# Shaping a Minibinder for a DsrE Family Protein

Our target is a DsrE family protein from Sulfolobaceae.

Target sequence: MPGKVVVLVSSGKDQKPKVLTALTLAAVGKQNRLFDDLKVIFFGPSEELVAERDPDVMKLLDQINAVGERPLACQVVAQSFGLTDALKSVSSVQLTMVGPVIAELAGKGYEFLTF

Starting minibinder: SEEEKLERVMERVLARLRDPEEREVFLFLAIQYADALRDGRDPEQNLRDVIERVKNPEFRPIQERMRDILLREANS

Computed backbone of the complex, before any changes:
Amino acid sequence: MPGKVVVLVSSGKDQKPKVLTALTLAAVGKQNRLFDDLKVIFFGPSEELVAERDPDVMKLLDQINAVGERPLACQVVAQSFGLTDALKSVSSVQLTMVGPVIAELAGKGYEFLTF
Amino acid sequence: SEEEKLERVMERVLARLRDPEEREVFLFLAIQYADALRDGRDPEQNLRDVIERVKNPEFRPIQERMRDILLREANS
């Protein structure tokens, strides 16, 4: 039975295929309504790929935005790794504290798929 | 299993942490620890490598404090 999922994208540049797999699942899964709901959260070294505007990542983010999802990215990770200004310039994502959002979604029964 | 142990550590520590920033950093590091376990990599070394890449010196102390808590609890 389809459910509610969070695609949590943590892997960094040294494991870029995991990031692309996660974002492809999110884009295709949302577009084809494979789930009752799908959220995308960047939480980890993956934020460096967004900050760099990696072409493969940006293309997938455009697809995700086009199907109505604007991913979140952790502002504390961004601050720690010096990515804040770069990520603020990427309109495809929103910087925020993601811990409270994760807790809220878990309490609502979302399944977490971590990449 | 190591993953089940990590889940118990996360529940125990997050119940004690009141500061939202500490909770966010701890959760971030726990995810990095779990990623290493899934990949068959050394999770403690992965945390050291991640923190070594912290570029903002204002955030290094909180990253180090949360790492130390995570490793202490995971090794107990």

Every structure and binding outcome here comes from computation rather than experiment.

## Helix 2 and the loop before helix 4

We begin with Glu24Asp+Arg41Tyr in the binder. Per the model, this pair probably lowers affinity sharply relative to the parent, our best design at any given moment and for now the starting one. Glu24 lies against the target's Phe43, Cys74, Val76, Met97 and Val98, and hydrogen bonds to the backbone of Val98 and Gly99. Aspartate, one carbon shorter, keeps those bonds but packs only against Val76 and Met97. Binder Arg41 grazes target Gln15, while tyrosine finds no lasting partner. We cannot divide the blame here, and we keep neither mutation.

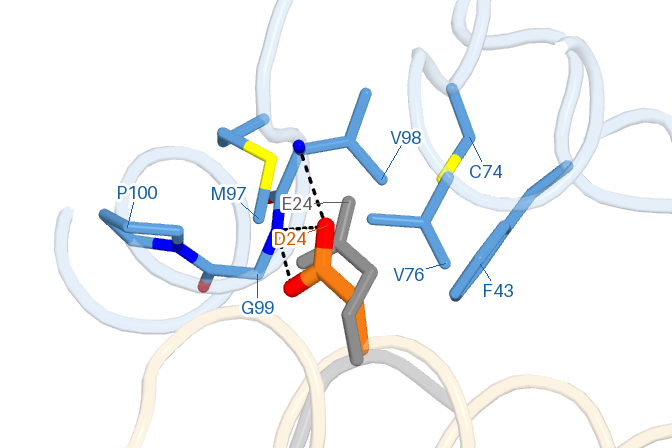
Glu24Asp, with the old side chain gray, the new one orange, and target residues including Phe43, Val76 and Met97 blue. Only one of the repeated predictions is pictured each time, with dashes for its possible hydrogen bonds; the text follows the consensus of the predictions, so the two can differ.

Carrying Leu27Phe+Val54Ala, the binder is predicted to form a far weaker interaction than the parent does. Phe27 keeps leucine's contact with target Phe43 and adds Ile102, and Ala54 still meets target Ser80 and Phe81. Elsewhere, binder Ile31, Asp35 and Arg38 lose touch with target Leu8, Ser10 and Thr114, respectively. Perhaps the larger ring displaces helix 2, though the smaller alanine could also be responsible.

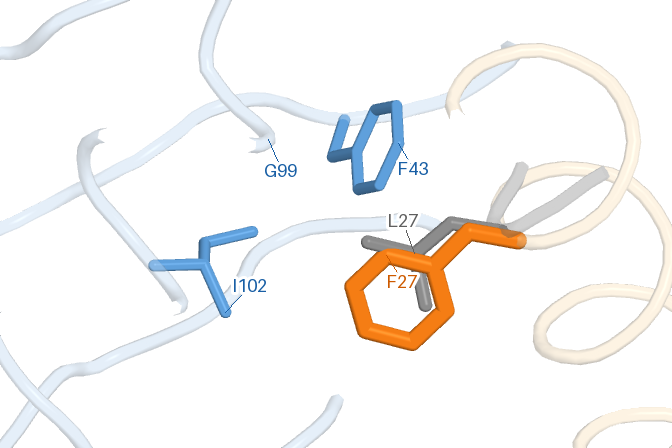
Leu27Phe beside target Phe43, Gly99 and Ile102.

Pro57Gly versus the parent: far weaker, by prediction. This loop proline has no consistent contact with the target, and the variant cannot be placed on the target reliably, so contacts give us no explanation. Proline restricts a backbone and glycine frees it, so the loop may need that stiffness.

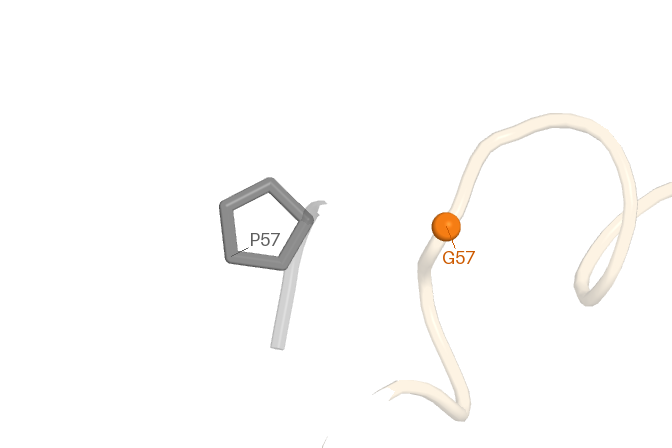
Pro57Gly, with the variant laid onto the parent's pose and no target residue near enough to draw.

Now, when it comes to Glu24Asp alone, predicted binding gets worse. Again the backbone hydrogen bonds survive while packing against target Phe43, Cys74 and Val98 disappears, and binder Asp35 also loses its bond to target Ser10. The charge is unchanged, so we can infer that glutamate's reach matters.

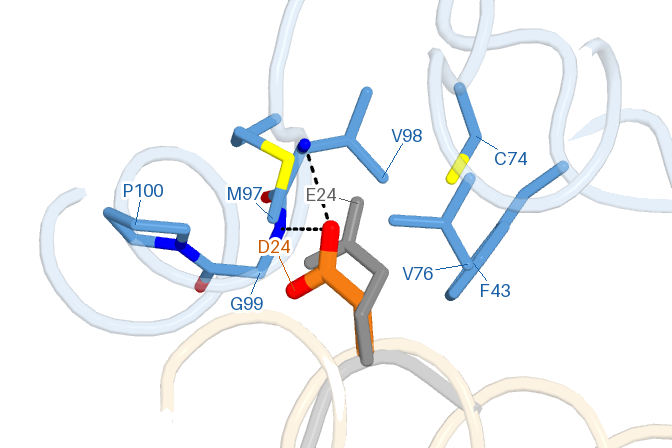
Glu24Asp among target Phe43, Cys74, Val76 and Met97 through Pro100.

Per the model, Glu24Asn+Ile31Val probably lowers affinity by a wide margin. Asparagine is short and neutral, and of the bonds to the target backbone it keeps only the one to Gly99. Valine still meets target Phe43 but no longer reaches Leu8. Either shortening could hurt, and the starting design remains our parent.

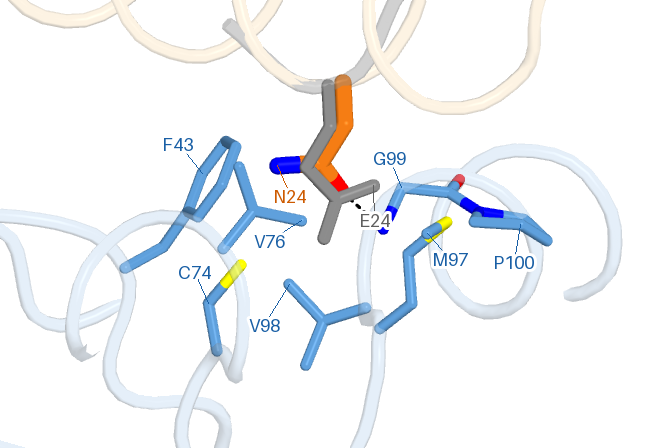
Glu24Asn near target Phe43, Val76, Met97, Val98 and Gly99.

## Around the target's Ser80

Carrying Phe59Trp+Gln63Trp, the binder forms a stronger modelled interaction than the parent does. Both positions sit on helix 4. Trp59 covers target Val76, Gln79 and Ser80, as phenylalanine does. Trp63 preserves glutamine's hydrogen bond to target Ser80 and adds packing against Ser80 and Phe81. Meanwhile, binder Asp35 trades its bond to target Ser10 for a salt bridge with Lys18.

Tryptophan offers a broad ring and a hydrogen bond donor, which plausibly suits this partly polar, partly greasy surface. The credit belongs to the pair, and this variant becomes the parent.

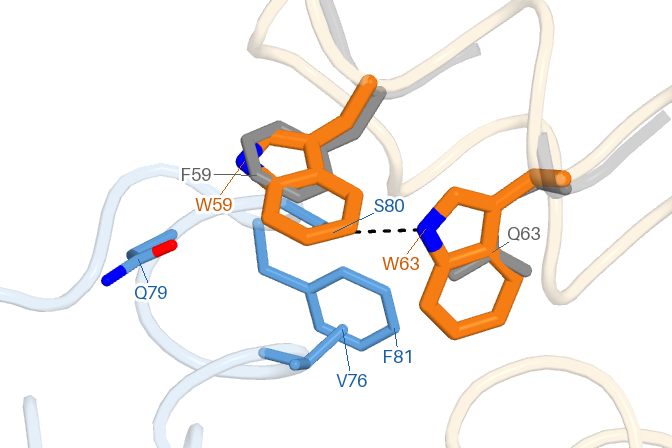
Phe59Trp+Gln63Trp alongside target Val76, Gln79, Ser80 and Phe81.

Trp63Phe versus this new parent: about equivalent in predicted binding. Phenylalanine stays against target Ser80 but gives up the hydrogen bond and the contact with Phe81. Apparently neither is essential here, and an aromatic ring may be enough. A tie leaves the parent in place, so Trp63 stays.

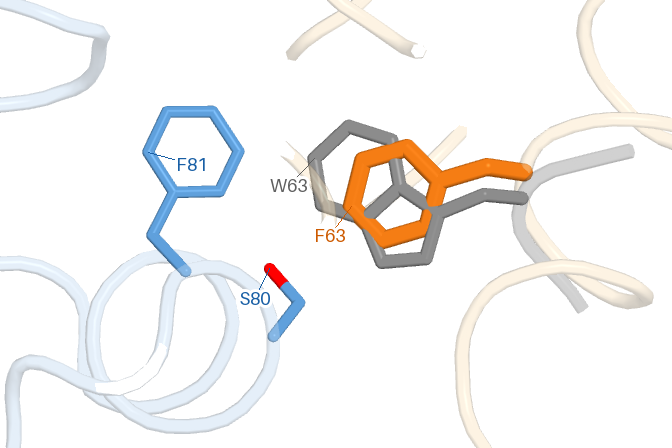
Trp63Phe next to target Ser80 and Phe81.

When it comes to Lys55Ala, computed binding stays about where it was. This loop residue loses its contact with target Phe81 but keeps its hydrogen bond to Ser80. That bond runs from backbone to backbone, which probably explains why alanine serves as well.

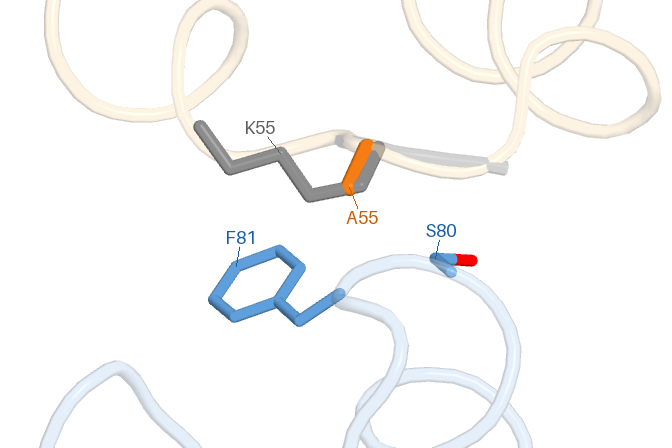
Lys55Ala beside target Ser80 and Phe81.

Per the model, Gln32Leu+Asn56His probably lowers affinity. On helix 2, Gln32 hydrogen bonds to target Ser10 and rests against Pro45; leucine, with no polar tip, holds neither. In the loop, His56 keeps the backbone bond and packing with target Ser80 but loses asparagine's bond to the Gln79 backbone. Each mutation removes a polar link, so either might account for the drop, and we carry neither forward.

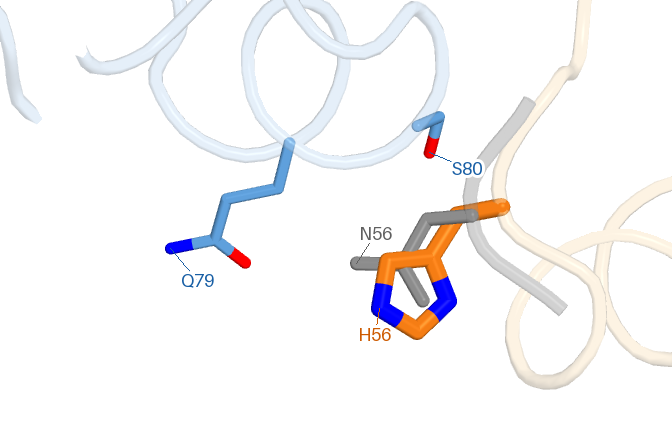
Asn56His near target Gln79 and Ser80.

## Across helices 2 and 4 and the nearby loop

Carrying Phe28Leu, the binder is expected to hold the target more strongly than the parent does. From helix 2, Phe28 touches target Phe43, Gly44, Pro45 and Val77. Leucine keeps only Phe43 and Gly44, while binder Arg41 gains a hydrogen bond to target Gln15.

Notice that the local contacts shrink, so they do not explain the gain on their own. A smaller hydrophobic side chain may let the helix settle more comfortably. Leu28 joins the two tryptophans in our new parent.

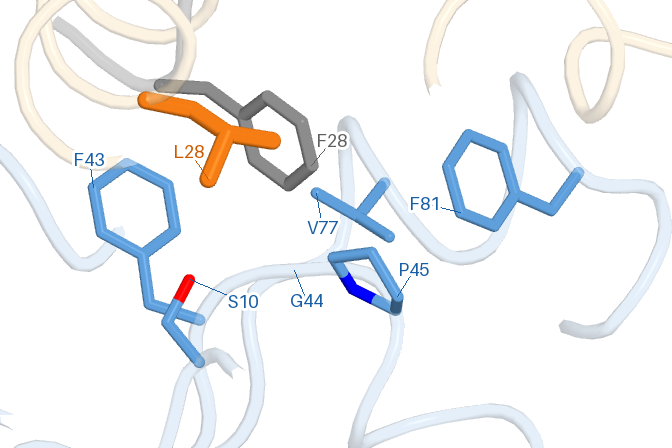
Phe28Leu among target Phe43, Gly44, Pro45, Val77 and Phe81.

Trp59Leu versus that parent: roughly equivalent, as modelled. Leucine lets go of target Val76 and still lies against Gln79 and Ser80. So this helix 4 position seems to manage without a large ring, although we retain Trp59.

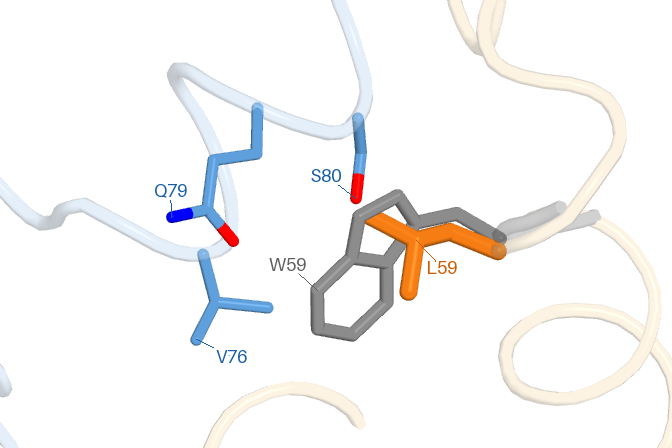
Trp59Leu alongside target Val76, Gln79 and Ser80.

Now, with Asn56Asp, predicted binding stays essentially where it was. The bond to the target's Gln79 backbone goes, consistent with aspartate lacking a side-chain donor, while the contacts with Ser80 remain. The same bond disappears in Gln32Leu+Asn56His, which hints that position 32 is the costlier change in that pair. Histidine could, however, bring problems of its own.

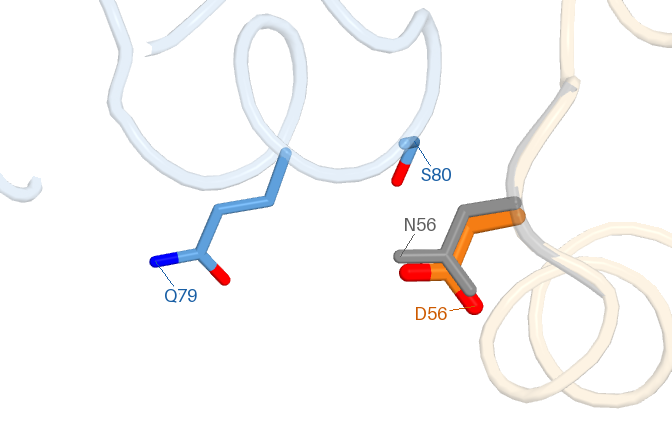
Asn56Asp beside target Gln79 and Ser80.

Per the model, Glu21Ile probably does little to affinity. On helix 2, Glu21 only brushes target Val76 and Met97. Isoleucine settles against Val76, as a greasy side chain might, but binder Trp59 loses its contact with that same valine. The gain and loss may cancel, and Glu21 stays.

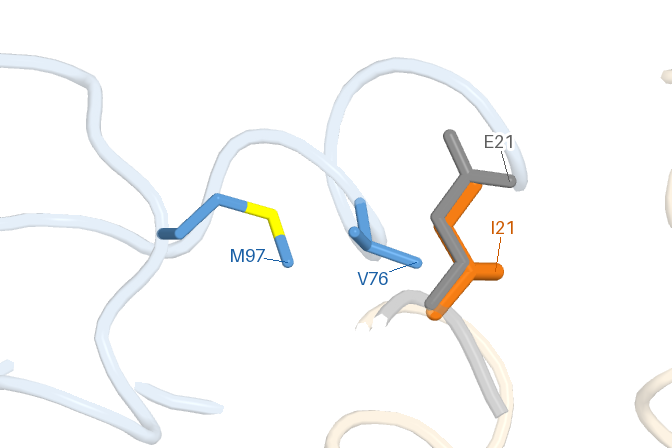
Glu21Ile near target Val76 and Met97.

Carrying Glu24Gly+Leu28Phe, the binder forms a far weaker predicted interaction than the parent does. Glycine gives up glutamate's packing and its bonds to the target backbone, leaving a faint touch on Phe43. The restored Phe28 spreads onto target Pro45, Val77 and Phe81, yet it undoes a mutation the model favors. Both changes probably contribute, given what we have seen at each position alone.

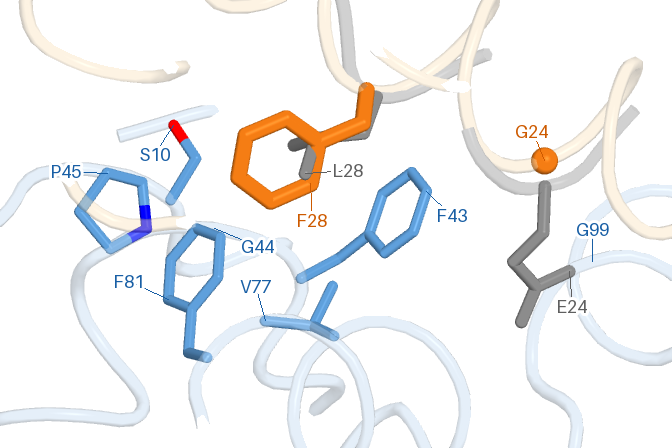
Glu24Gly+Leu28Phe with target residues including Phe43, Pro45, Val77, Phe81 and Gly99.

Glu21Ile+Trp59Leu versus the parent: about equivalent in computed affinity. Ile21 picks up target Val76 as Leu59 releases it, and Leu59 keeps target Gln79 and Ser80. It seems either helix can cover this valine, with no clear advantage in the exchange.

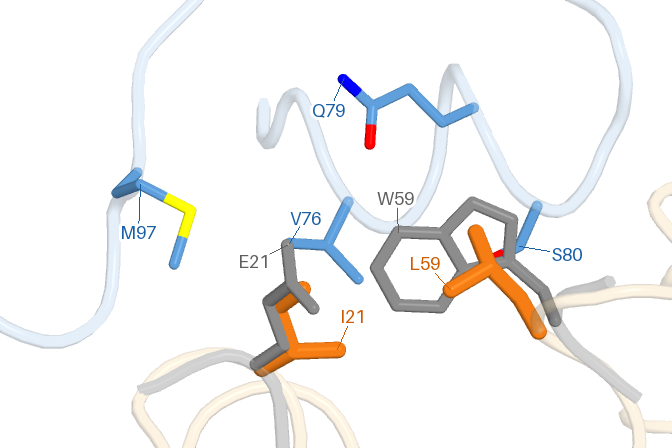
Glu21Ile+Trp59Leu around target Val76, Gln79, Ser80 and Met97.

And when it comes to Leu37Ile, modelled binding stays about the same. Neither side chain at this helix 2 position engages the target consistently, so the swap presumably leaves the interface alone. We keep Leu37.

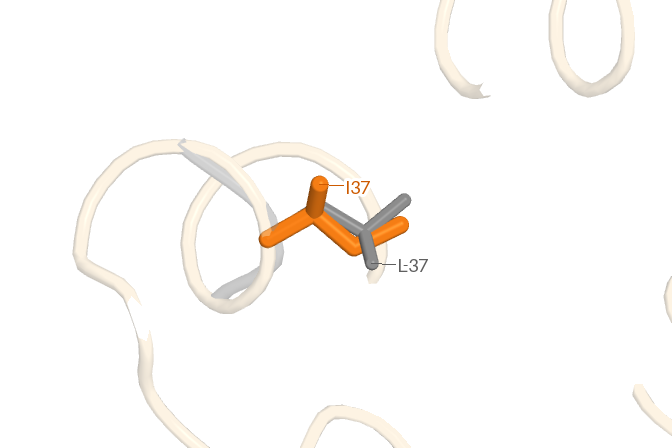
Leu37Ile, with no target residue close enough to draw.

## The whole interface

Our best design overall carries Phe28Leu+Phe59Trp+Gln63Trp. It is predicted to bind far better than the starting design, and its interface is modelled with confidence.

Final sequence: SEEEKLERVMERVLARLRDPEEREVFLLLAIQYADALRDGRDPEQNLRDVIERVKNPEWRPIWERMRDILLREANS

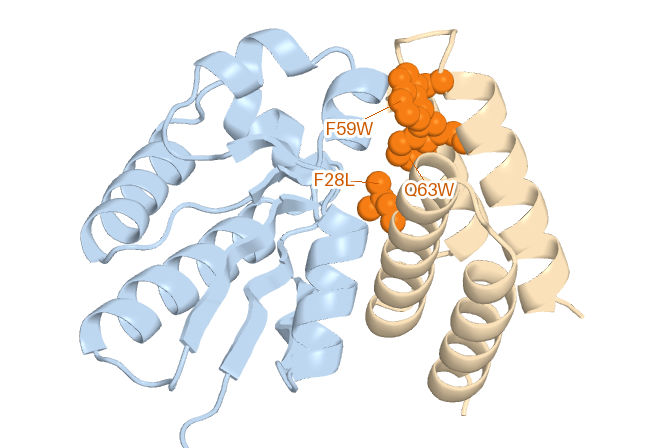
The final complex, with the target pale blue, the binder pale orange, and the side chains from Phe28Leu+Phe59Trp+Gln63Trp as orange spheres.

So what does this target want from a binder? On helix 2, the predictions favor glutamate at position 24, long enough to lie among the target's hydrophobic residues while bonding to its backbone at Val98 and Gly99. They favor medium-sized aliphatic side chains around target Phe43: binder Leu27, Leu28 and Ile31, although only position 28 is tested alone. Farther along, the favored design turns polar, with binder Gln32 bonding to target Ser10, and binder Asp35 and Asp39 pairing with target Lys18. On helix 3, Arg53 pairs with target Glu48. These salt-bridging residues are never mutated, so their worth is untested.

Around target Ser80, the predictions favor tryptophans together at binder positions 59 and 63, while tolerating leucine at 59 or phenylalanine at 63. Binder positions 55 and 56 hold Ser80 through their backbones and accept some side-chain variation.

What the predictions advise against is shortening Glu24, restoring the ring at 28, or replacing Pro57 with glycine. On the less direct evidence of paired mutations, they also discourage enlarging Leu27, trimming Ile31 or Val54, and removing the polar tip of Gln32.